# Editing a nanobody against a DUF1292 protein

The target is a DUF1292 domain-containing protein from Bacillaceae: MEKVKVGEIFTLIGEDDQEQDIEVLATLTLEGNDYAAVAFADDVREQSQEDMDIFFLKVDSEGDLTGIDDDNEFAKVSTAFSENMG

The starting nanobody: EVQLVESGGGLVQPGGSLRLSCAASGFTSSLGLMGWFRQAPGQEREFVAWIYLFFGRPYYSDSAKGRFTISRDNAKNTVYLQMNSLKPEDTGVYFCAKPHYSVSDGELLTSWGQGTQVTVSS

Computed backbone of the complex, before any changes:
């Protein structure tokens, strides 16, 4: 089983077929599932003084990042990252 | 510095509607996650809704599903919460929330607005 690691780069495909690279900043296991907090890779590389946007994604069985489909699951994940990260 | 400005709160009768707005600024890109929480007196803040600005994908609490709609206007860096069929238990201060990575602190944080009061009273 492959696990997602901090620093790993993935590509998101958004609306209008936009592609954007993301970098994993933190990972978390909650109730037997793996999740990642990610930022846009370009933001990480800029190293500006401004704060960066983050996303919460789920690690699927293939080791890829996907959206969290369940609303209550997403709420638990977002709360857990806030509690564990600071 | 991340800044969030809420508006749209007010007093409404049960069954009524309100539309909240949150304008955001102070970060390098505005395509991540924004959402709404609420807090009734003597209670902890409670999740209401999230939306990914990049995907346009919403998430709702059980209490919000079917009654509230979160949406976005990326050109204005603004999210909205349309609240329909309001009940007295929806009363509280509604806070806009934006998770972000604090470069200076090296950690994930959530920024909060000042809040806007929603009161549902017969």
């Amino acid at each position: 089983m492959e696990k997602v690691k901090v620093g790993e780069i993935f590509t998101l495909i958004g609306e209008d077929d936009q592609e954007q690279d993301i970098e994993v900043l933190a990972t978390l296991t909650l109730e037997g599932n793996d999740y990642a907090a990610v930022a846009f890779a370009d933001d990480v590389r800029e190293q500006s003084q401004e704060d960066m946007d983050i996303f919460f994604l789920k690690v699927d069985s293939e080791g890829d990042l996907t959206g969290i489909d369940d609303d209550n699951e997403f709420a638990k994940v977002s709360t857990a990252f806030s509690e564990n990260m600071g | 510095e991340v800044q969030l400005v809420e508006s749209g709160g007010g007093l409404v009768q049960p069954g009524g509607s309100l539309r909240l707005s949150c304008a955001a600024s102070g970060f390098t890109s505005s395509l991540g996650l924004m959402g709404w929480f609420r807090q009734a007196p003597g209670q902890e803040r409670e999740f209401v809704a999230w939306i990914y600005l990049f995907f346009g994908r919403p998430y709702y609490s059980d209490s919000a599903k079917g009654r509230f709609t979160i949406s976005r206007d990326n050109a204005k860096n603004t999210v909205y919460l349309q609240m329909n069929s309001l009940k007295p238990e929806d009363t509280g201060v509604y806070f806009c929330a934006k998770p972000h990575y604090s470069v200076s602190d090296g950690e994930l944080l959530t920024s909060w607005g000042q809040g806007t009061q929603v009161t549902v009273s017969s």

Residues are numbered sequentially along each chain. The site on the target combines an acidic loop (Glu50, Asp51, Asp53), neighboring hydrophobic residues (Met52, Ile54, Phe55, Phe56) and a helix bearing Asp71, Phe74 and Phe81. All structures and binding outcomes here come from computation rather than experiment.

## Mutant 1: L31T

Binder Leu31, in CDR1, rests on target Phe40 and hydrogen-bonds through its backbone to Asp53. As a result of L31T, predicted affinity is neither gained nor lost. Threonine keeps both contacts, but only improvements are carried forward, so leucine stays.

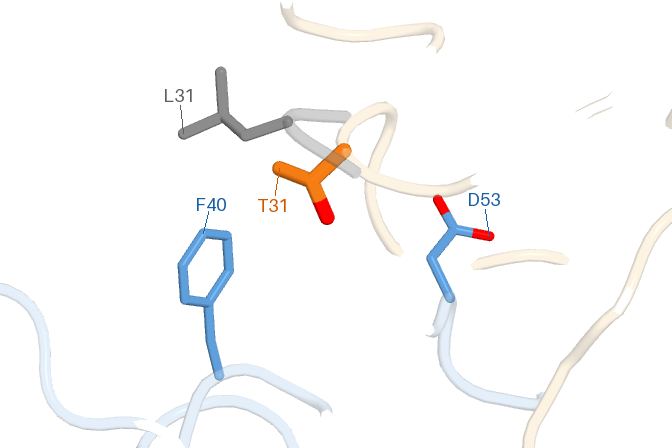
L31T beside target Phe40 and Asp53, with the old side chain gray, the new one orange and target residues blue. In every panel, a dashed line is a polar contact in that particular model; a bond that most other predictions lack is treated as absent in the text.

## Mutant 2: F55D

The binder's Phe55, in CDR2, lies against target Leu12 and Gly14. The model says F55D strengthens the interface, making this the running best. Aspartate only grazes target Glu15, so the contacts do not explain the gain.

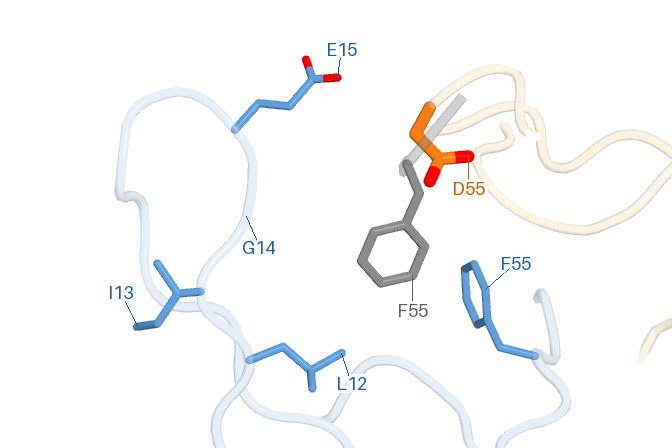
F55D near target Leu12, Gly14 and Glu15.

## Mutant 3: Y59G and E107P

In CDR2, Tyr59 hydrogen-bonds to the target's Ile68 backbone and leans on Asp71 and Phe74. In CDR3, Glu107 skims target Met85 and Gly86. According to the prediction, the pair makes the binder worse at holding the target. No reliable pose emerges. Losing the ring or constraining CDR3 with proline could each be responsible.

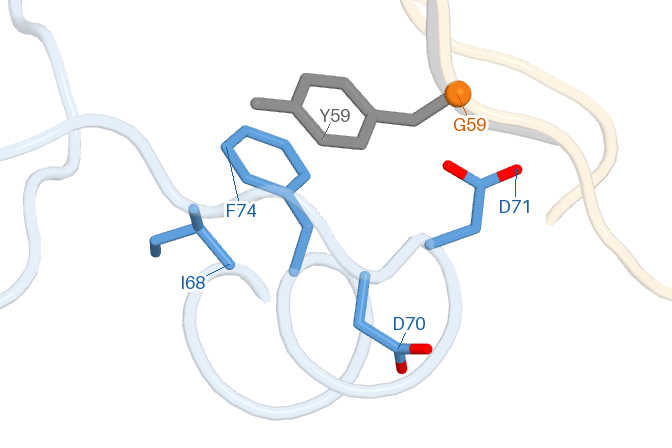
Y59G laid onto the earlier pose, near target Ile68, Asp71 and Phe74.

## Mutant 4: G32A

Gly32, in CDR1, makes a backbone hydrogen bond to target Asp53. G32A is predicted to leave binding unchanged. Alanine keeps the bond and packs against target Asp53 and Phe55, perhaps offsetting contacts lost elsewhere with Asp51 and Phe40.

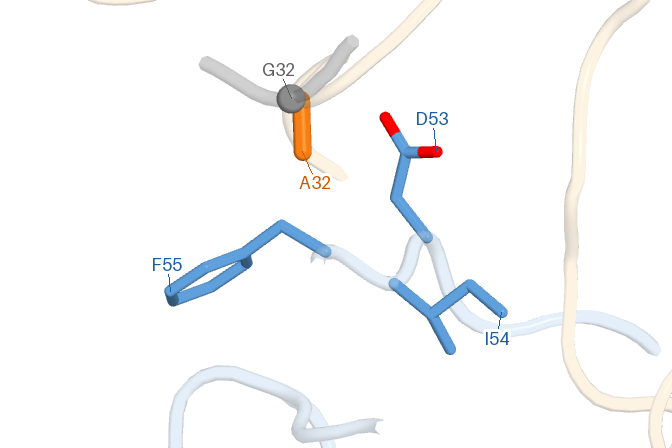
G32A beside target Asp53, Ile54 and Phe55.

## Mutant 5: L108I

Leu108, in CDR3, touches target Ile54, Phe56, Phe81 and Met85. The expectation is that L108I strengthens binding, and it joins the running best. Isoleucine retains only the Ile54 contact. Its branching near the backbone may fit better, though the contacts show no clear reason.

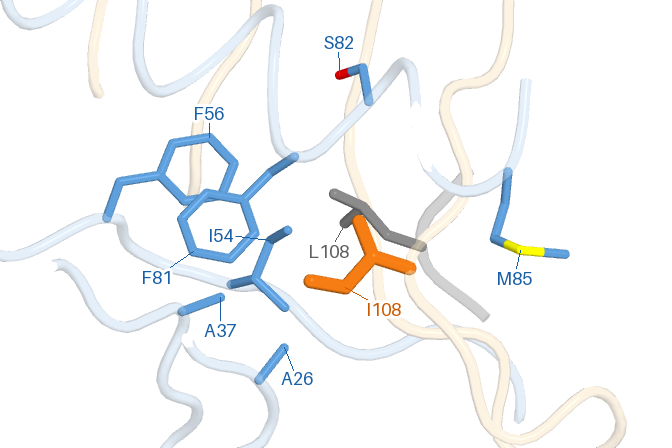
L108I among target Ile54, Phe56, Phe81 and Met85.

## Mutant 6: Y59S and H100M

Binder Tyr59 spans target Ile68, Asp71 and Phe74, while His100 in CDR3 hydrogen-bonds to target Asp51. Against the running best, this pair is predicted to bind more weakly. Methionine lies along target Asp51, Met52 and Asp53 without the bond, and serine makes no lasting contact. The missing ring is a plausible cause, but neither edit is isolated.

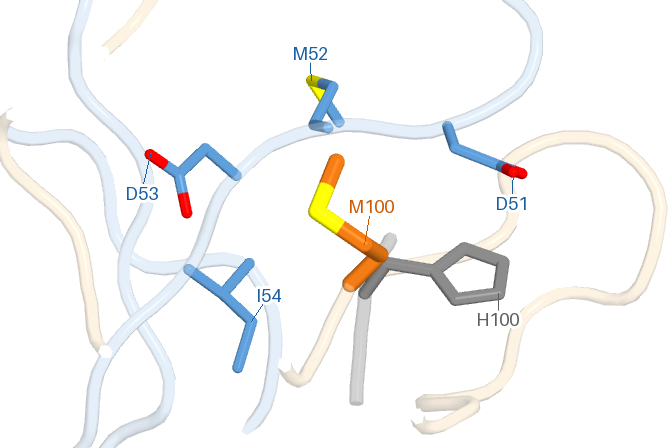
H100M beside target Asp51, Met52 and Asp53.

## Mutant 7: Y59L and S104Y

Binder Tyr59, bonded to the target's Ile68 backbone, now changes with CDR3's Ser104, which hydrogen-bonds to target Glu50. As a result, predicted affinity is lost. Leucine still reaches target Asp71 and Phe74, but both positions lose their hydrogen bonds. Hydrophobic bulk alone may not replace Tyr59, although S104Y could contribute.

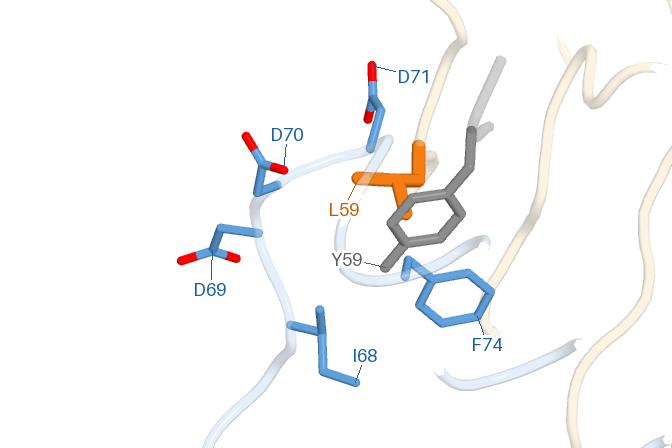
Y59L near target Ile68, Asp71 and Phe74.

## Mutant 8: G32R and S104K

Binder Gly32 now only brushes target Asp53, Ile54 and Phe55, and binder Ser104 bonds to target Glu50. The model says the pair leaves the interface about as strong. Arginine packs against target Phe40, Asp53 and Phe55, while lysine lets go of Glu50. The effects may cancel, or both may be small.

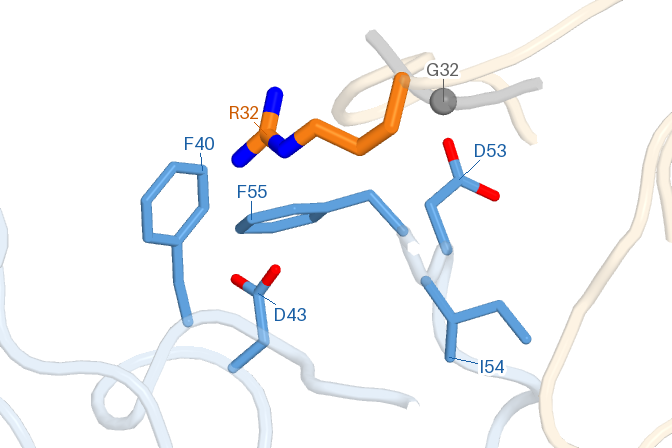
G32R beside target Phe40, Asp53 and Phe55.

## Mutant 9: S102N

Ser102, in CDR3, has only glancing contact with target Glu50 and Asp51. According to the prediction, S102N makes the binder no better or worse at holding the target. Asparagine is equally peripheral, which probably explains the tie.

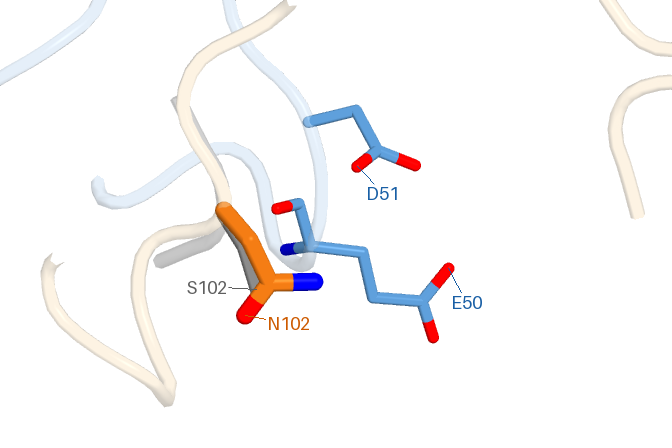
S102N near target Glu50 and Asp51.

## Mutant 10: Y101K

Tyr101, in CDR3, covers target Leu25 and Met52 and pairs backbone to backbone with Met52. Y101K weakens predicted binding. Lysine keeps the Met52 contacts but loses Leu25, suggesting that this hydrophobic patch prefers a broad ring to a flexible, charged chain.

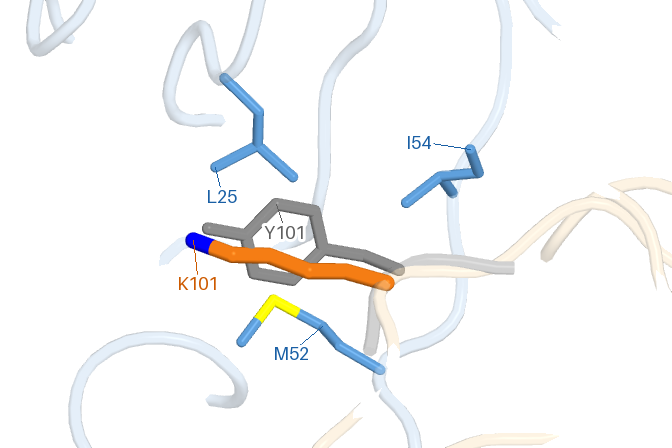
Y101K beside target Leu25 and Met52.

## Mutant 11: H100S and V103R

In CDR3, His100 bonds to target Asp51, while binder Val103 touches target Glu50 and Met52 and pairs with Glu50's backbone. The pair is expected to strengthen binding, and both edits enter the running best. Serine makes little contact, but arginine hydrogen-bonds to the target backbone at Asp43, Ser48 and Glu50. A long, positive donor plausibly suits this acidic loop, though the credit cannot be divided.

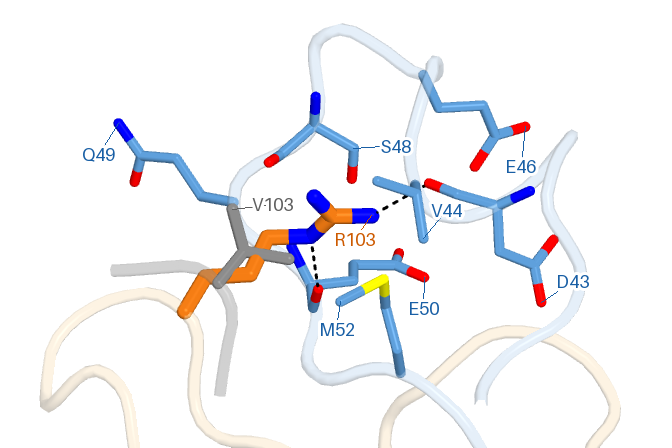
V103R among target Asp43, Ser48, Glu50 and Met52.

## Mutant 12: L31T

Binder Leu31 still contacts target Phe40 and Asp53. Against the current running best, L31T is weaker in the prediction. Both contacts persist, leaving the loss unexplained. Note that an edit neutral in one background can be costly in another.

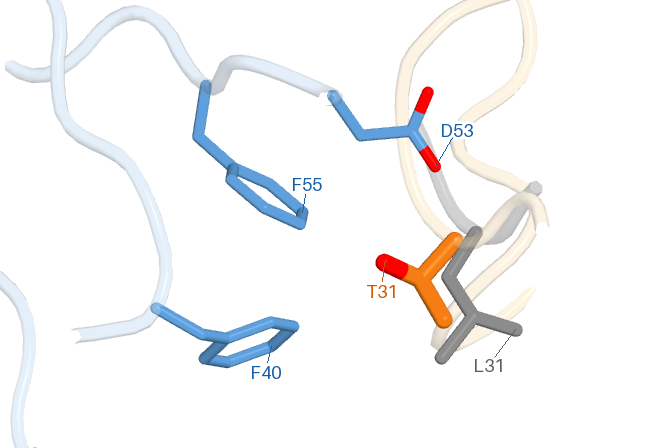
L31T near target Phe40, Asp53 and Phe55.

## Mutant 13: L109Y

Leu109, in CDR3, hardly reaches target Glu83 and Asn84. As a result of L109Y, much predicted affinity is lost. Tyrosine gains a hydrogen bond to target Asp51, while binder Ser30 loses its bond to target Asp53. The larger ring may disturb the loops, but the contacts do not account for so large a drop.

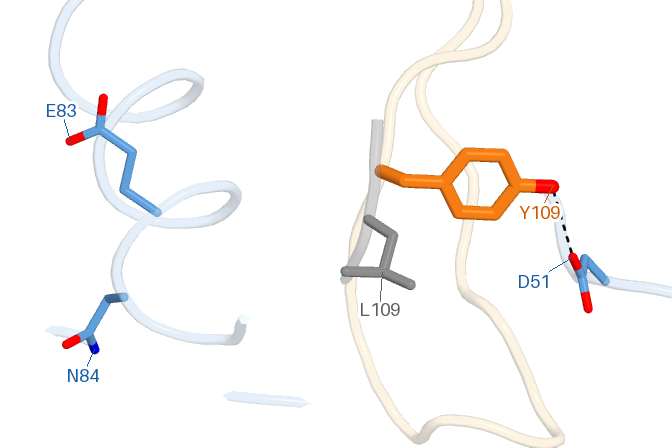
L109Y with target Asp51, Glu83 and Asn84.

## Mutant 14: I108T

Binder Ile108 now sits against target Ile54, Phe81 and Ser82. The model says I108T greatly weakens the interface. Threonine touches target Ile54 and Met85. It branches like isoleucine but is smaller and polar, probably a poor match for this hydrophobic surface.

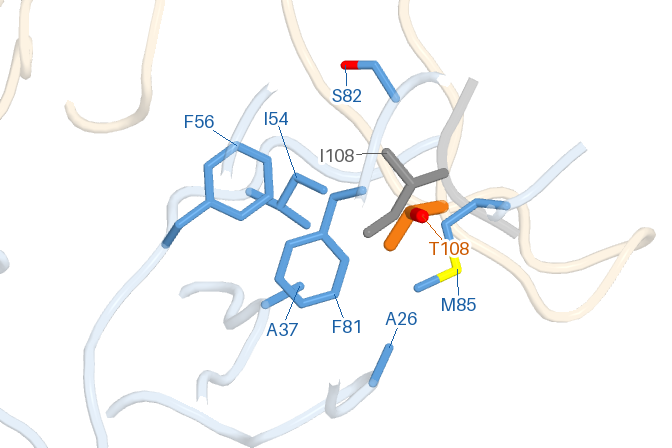
I108T among target Ile54, Phe81, Ser82 and Met85.

## Mutant 15: F54S and S100G

Phe54, in CDR2, meets target Phe40 and Phe55, and binder Ser100 lightly touches target Asp51, Met52 and Ile54. According to the prediction, the pair makes the binder worse at holding the target. Binder Ser54 finds no stable partner, and Arg103 loses two hydrogen bonds while gaining another. Lost aromatic packing or a more flexible CDR3 could be responsible.

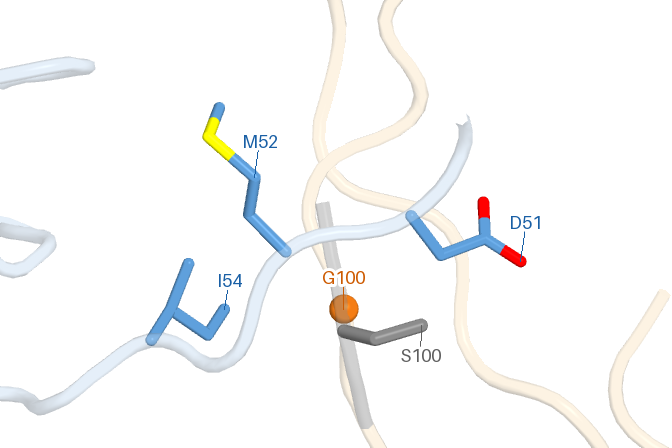
S100G near target Asp51, Met52 and Ile54.

## Mutant 16: G32K and S102A

Binder Gly32 bonds through its backbone to target Asp53, and binder Ser102 grazes target Asp51. The pair sharply weakens predicted binding. Lysine touches target Asp53 and alanine reaches Leu25, but the pose shifts and binder positions 30 to 32 lose their bonds to Asp53. That rearrangement may be the cost. Size or charge alone seems unlikely, since arginine is tolerated at position 32 in Mutant 8.

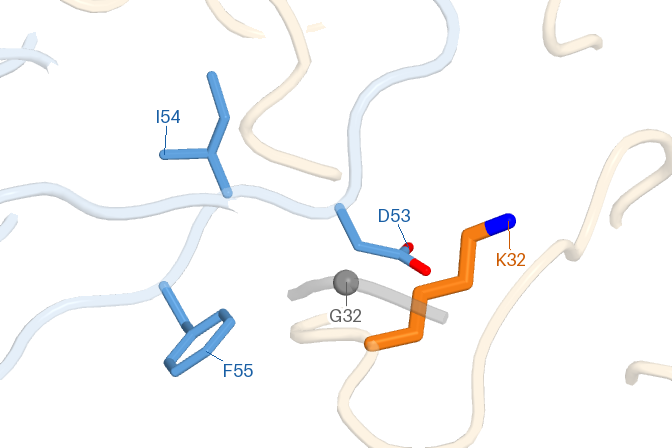
G32K beside target Asp53, Ile54 and Phe55.

## Mutant 17: I108L

Binder Ile108, against target Ile54, Phe81 and Ser82, returns to leucine. I108L is expected to weaken binding greatly. Leucine keeps Ile54 but trades Phe81 and Ser82 for target Leu25, Ala26 and Met85. As in Mutant 5, shape appears to matter more than the number of neighbors.

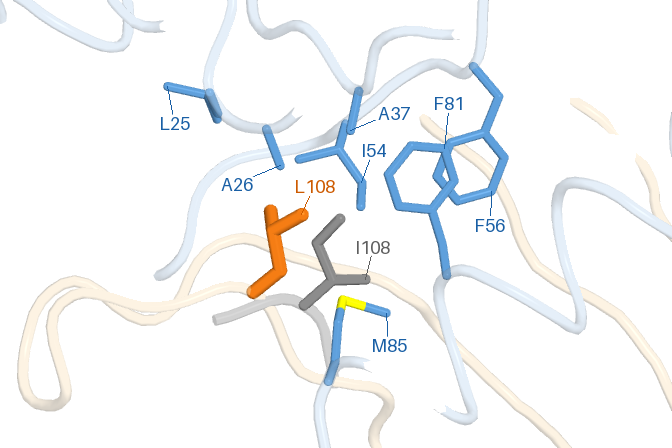
I108L among target Leu25, Ile54, Phe81 and Met85.

## Mutant 18: R103I and I108L

Binder Arg103 bonds to the target backbone at Asp43, Ser48 and Glu50, and binder Ile108 meets target Ile54, Phe81 and Ser82. Against the running best, the pair is predicted to be far weaker. Isoleucine at 103 touches only target Gln47, and leucine again misses Phe81. I108L alone causes a large drop, so the cost of losing arginine remains uncertain.

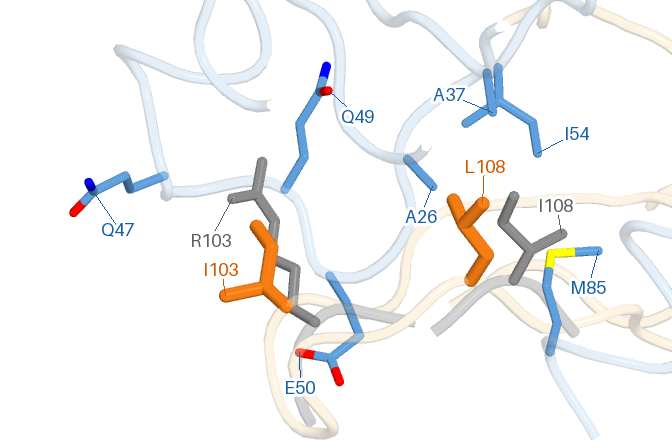
R103I and I108L with target Gln47, Glu50, Ile54 and Met85.

## Mutant 19: L33N

Leu33, in CDR1, nestles against target Phe56 and Phe74. As a result of L33N, predicted affinity falls steeply. Binder Asn33 hydrogen-bonds to the target backbone at Ile54 and Phe56 but leaves both rings, and binder Trp50 loses target Ser78. The new polar bonds apparently cannot repay the lost hydrophobic packing.

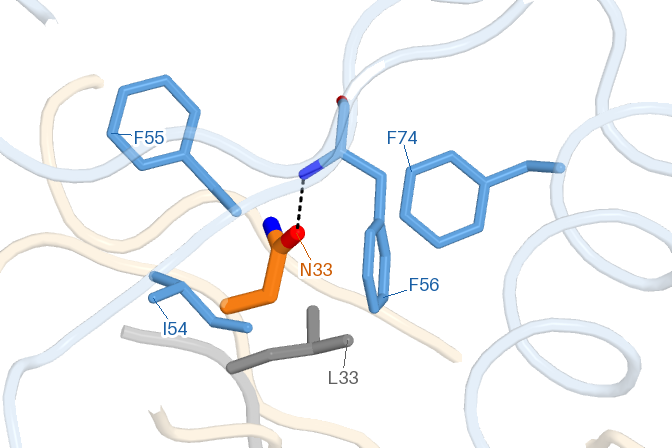
L33N beside target Ile54, Phe56 and Phe74.

## The resulting design

Mutant 11 is the overall best, carrying F55D, H100S, V103R and L108I. Its predicted binding is far better than the starting nanobody's, with moderate confidence in the modelled interface.

Its sequence: EVQLVESGGGLVQPGGSLRLSCAASGFTSSLGLMGWFRQAPGQEREFVAWIYLFDGRPYYSDSAKGRFTISRDNAKNTVYLQMNSLKPEDTGVYFCAKPSYSRSDGEILTSWGQGTQVTVSS

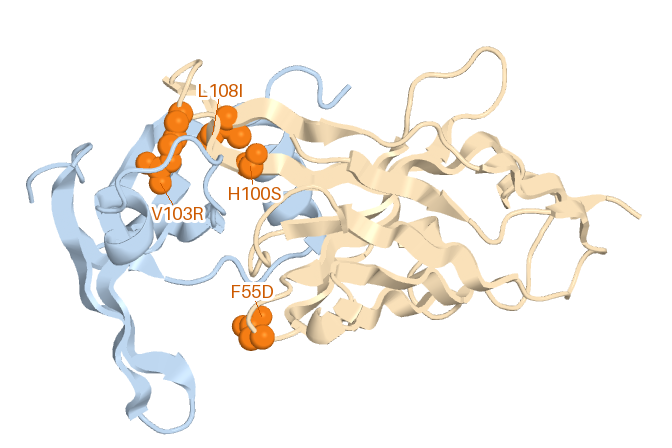
The final complex, target pale blue and binder pale orange, with side chains changed from the start as orange spheres.

## What this target wants

The predictions favor well-fitted hydrophobic side chains on the binder: isoleucine at 108 against target Ile54 and Phe81, leucine at 33 against target Phe56 and Phe74, and tyrosine at 101 over target Leu25 and Met52.

Paired edits give less direct support to binder Tyr59 at the helix, Phe54 against target Phe40 and Phe55, and Arg103, accompanied by Ser100, at the acidic loop's backbone. Binder Asp55 and Leu31 are also favored, for unclear reasons.

The predictions argue against polar replacements at the hydrophobic anchors, leucine at 108, tyrosine at 109, and changes that disrupt CDR1's bonds to target Asp53. Extra contacts or hydrogen bonds alone do not ensure better predicted binding.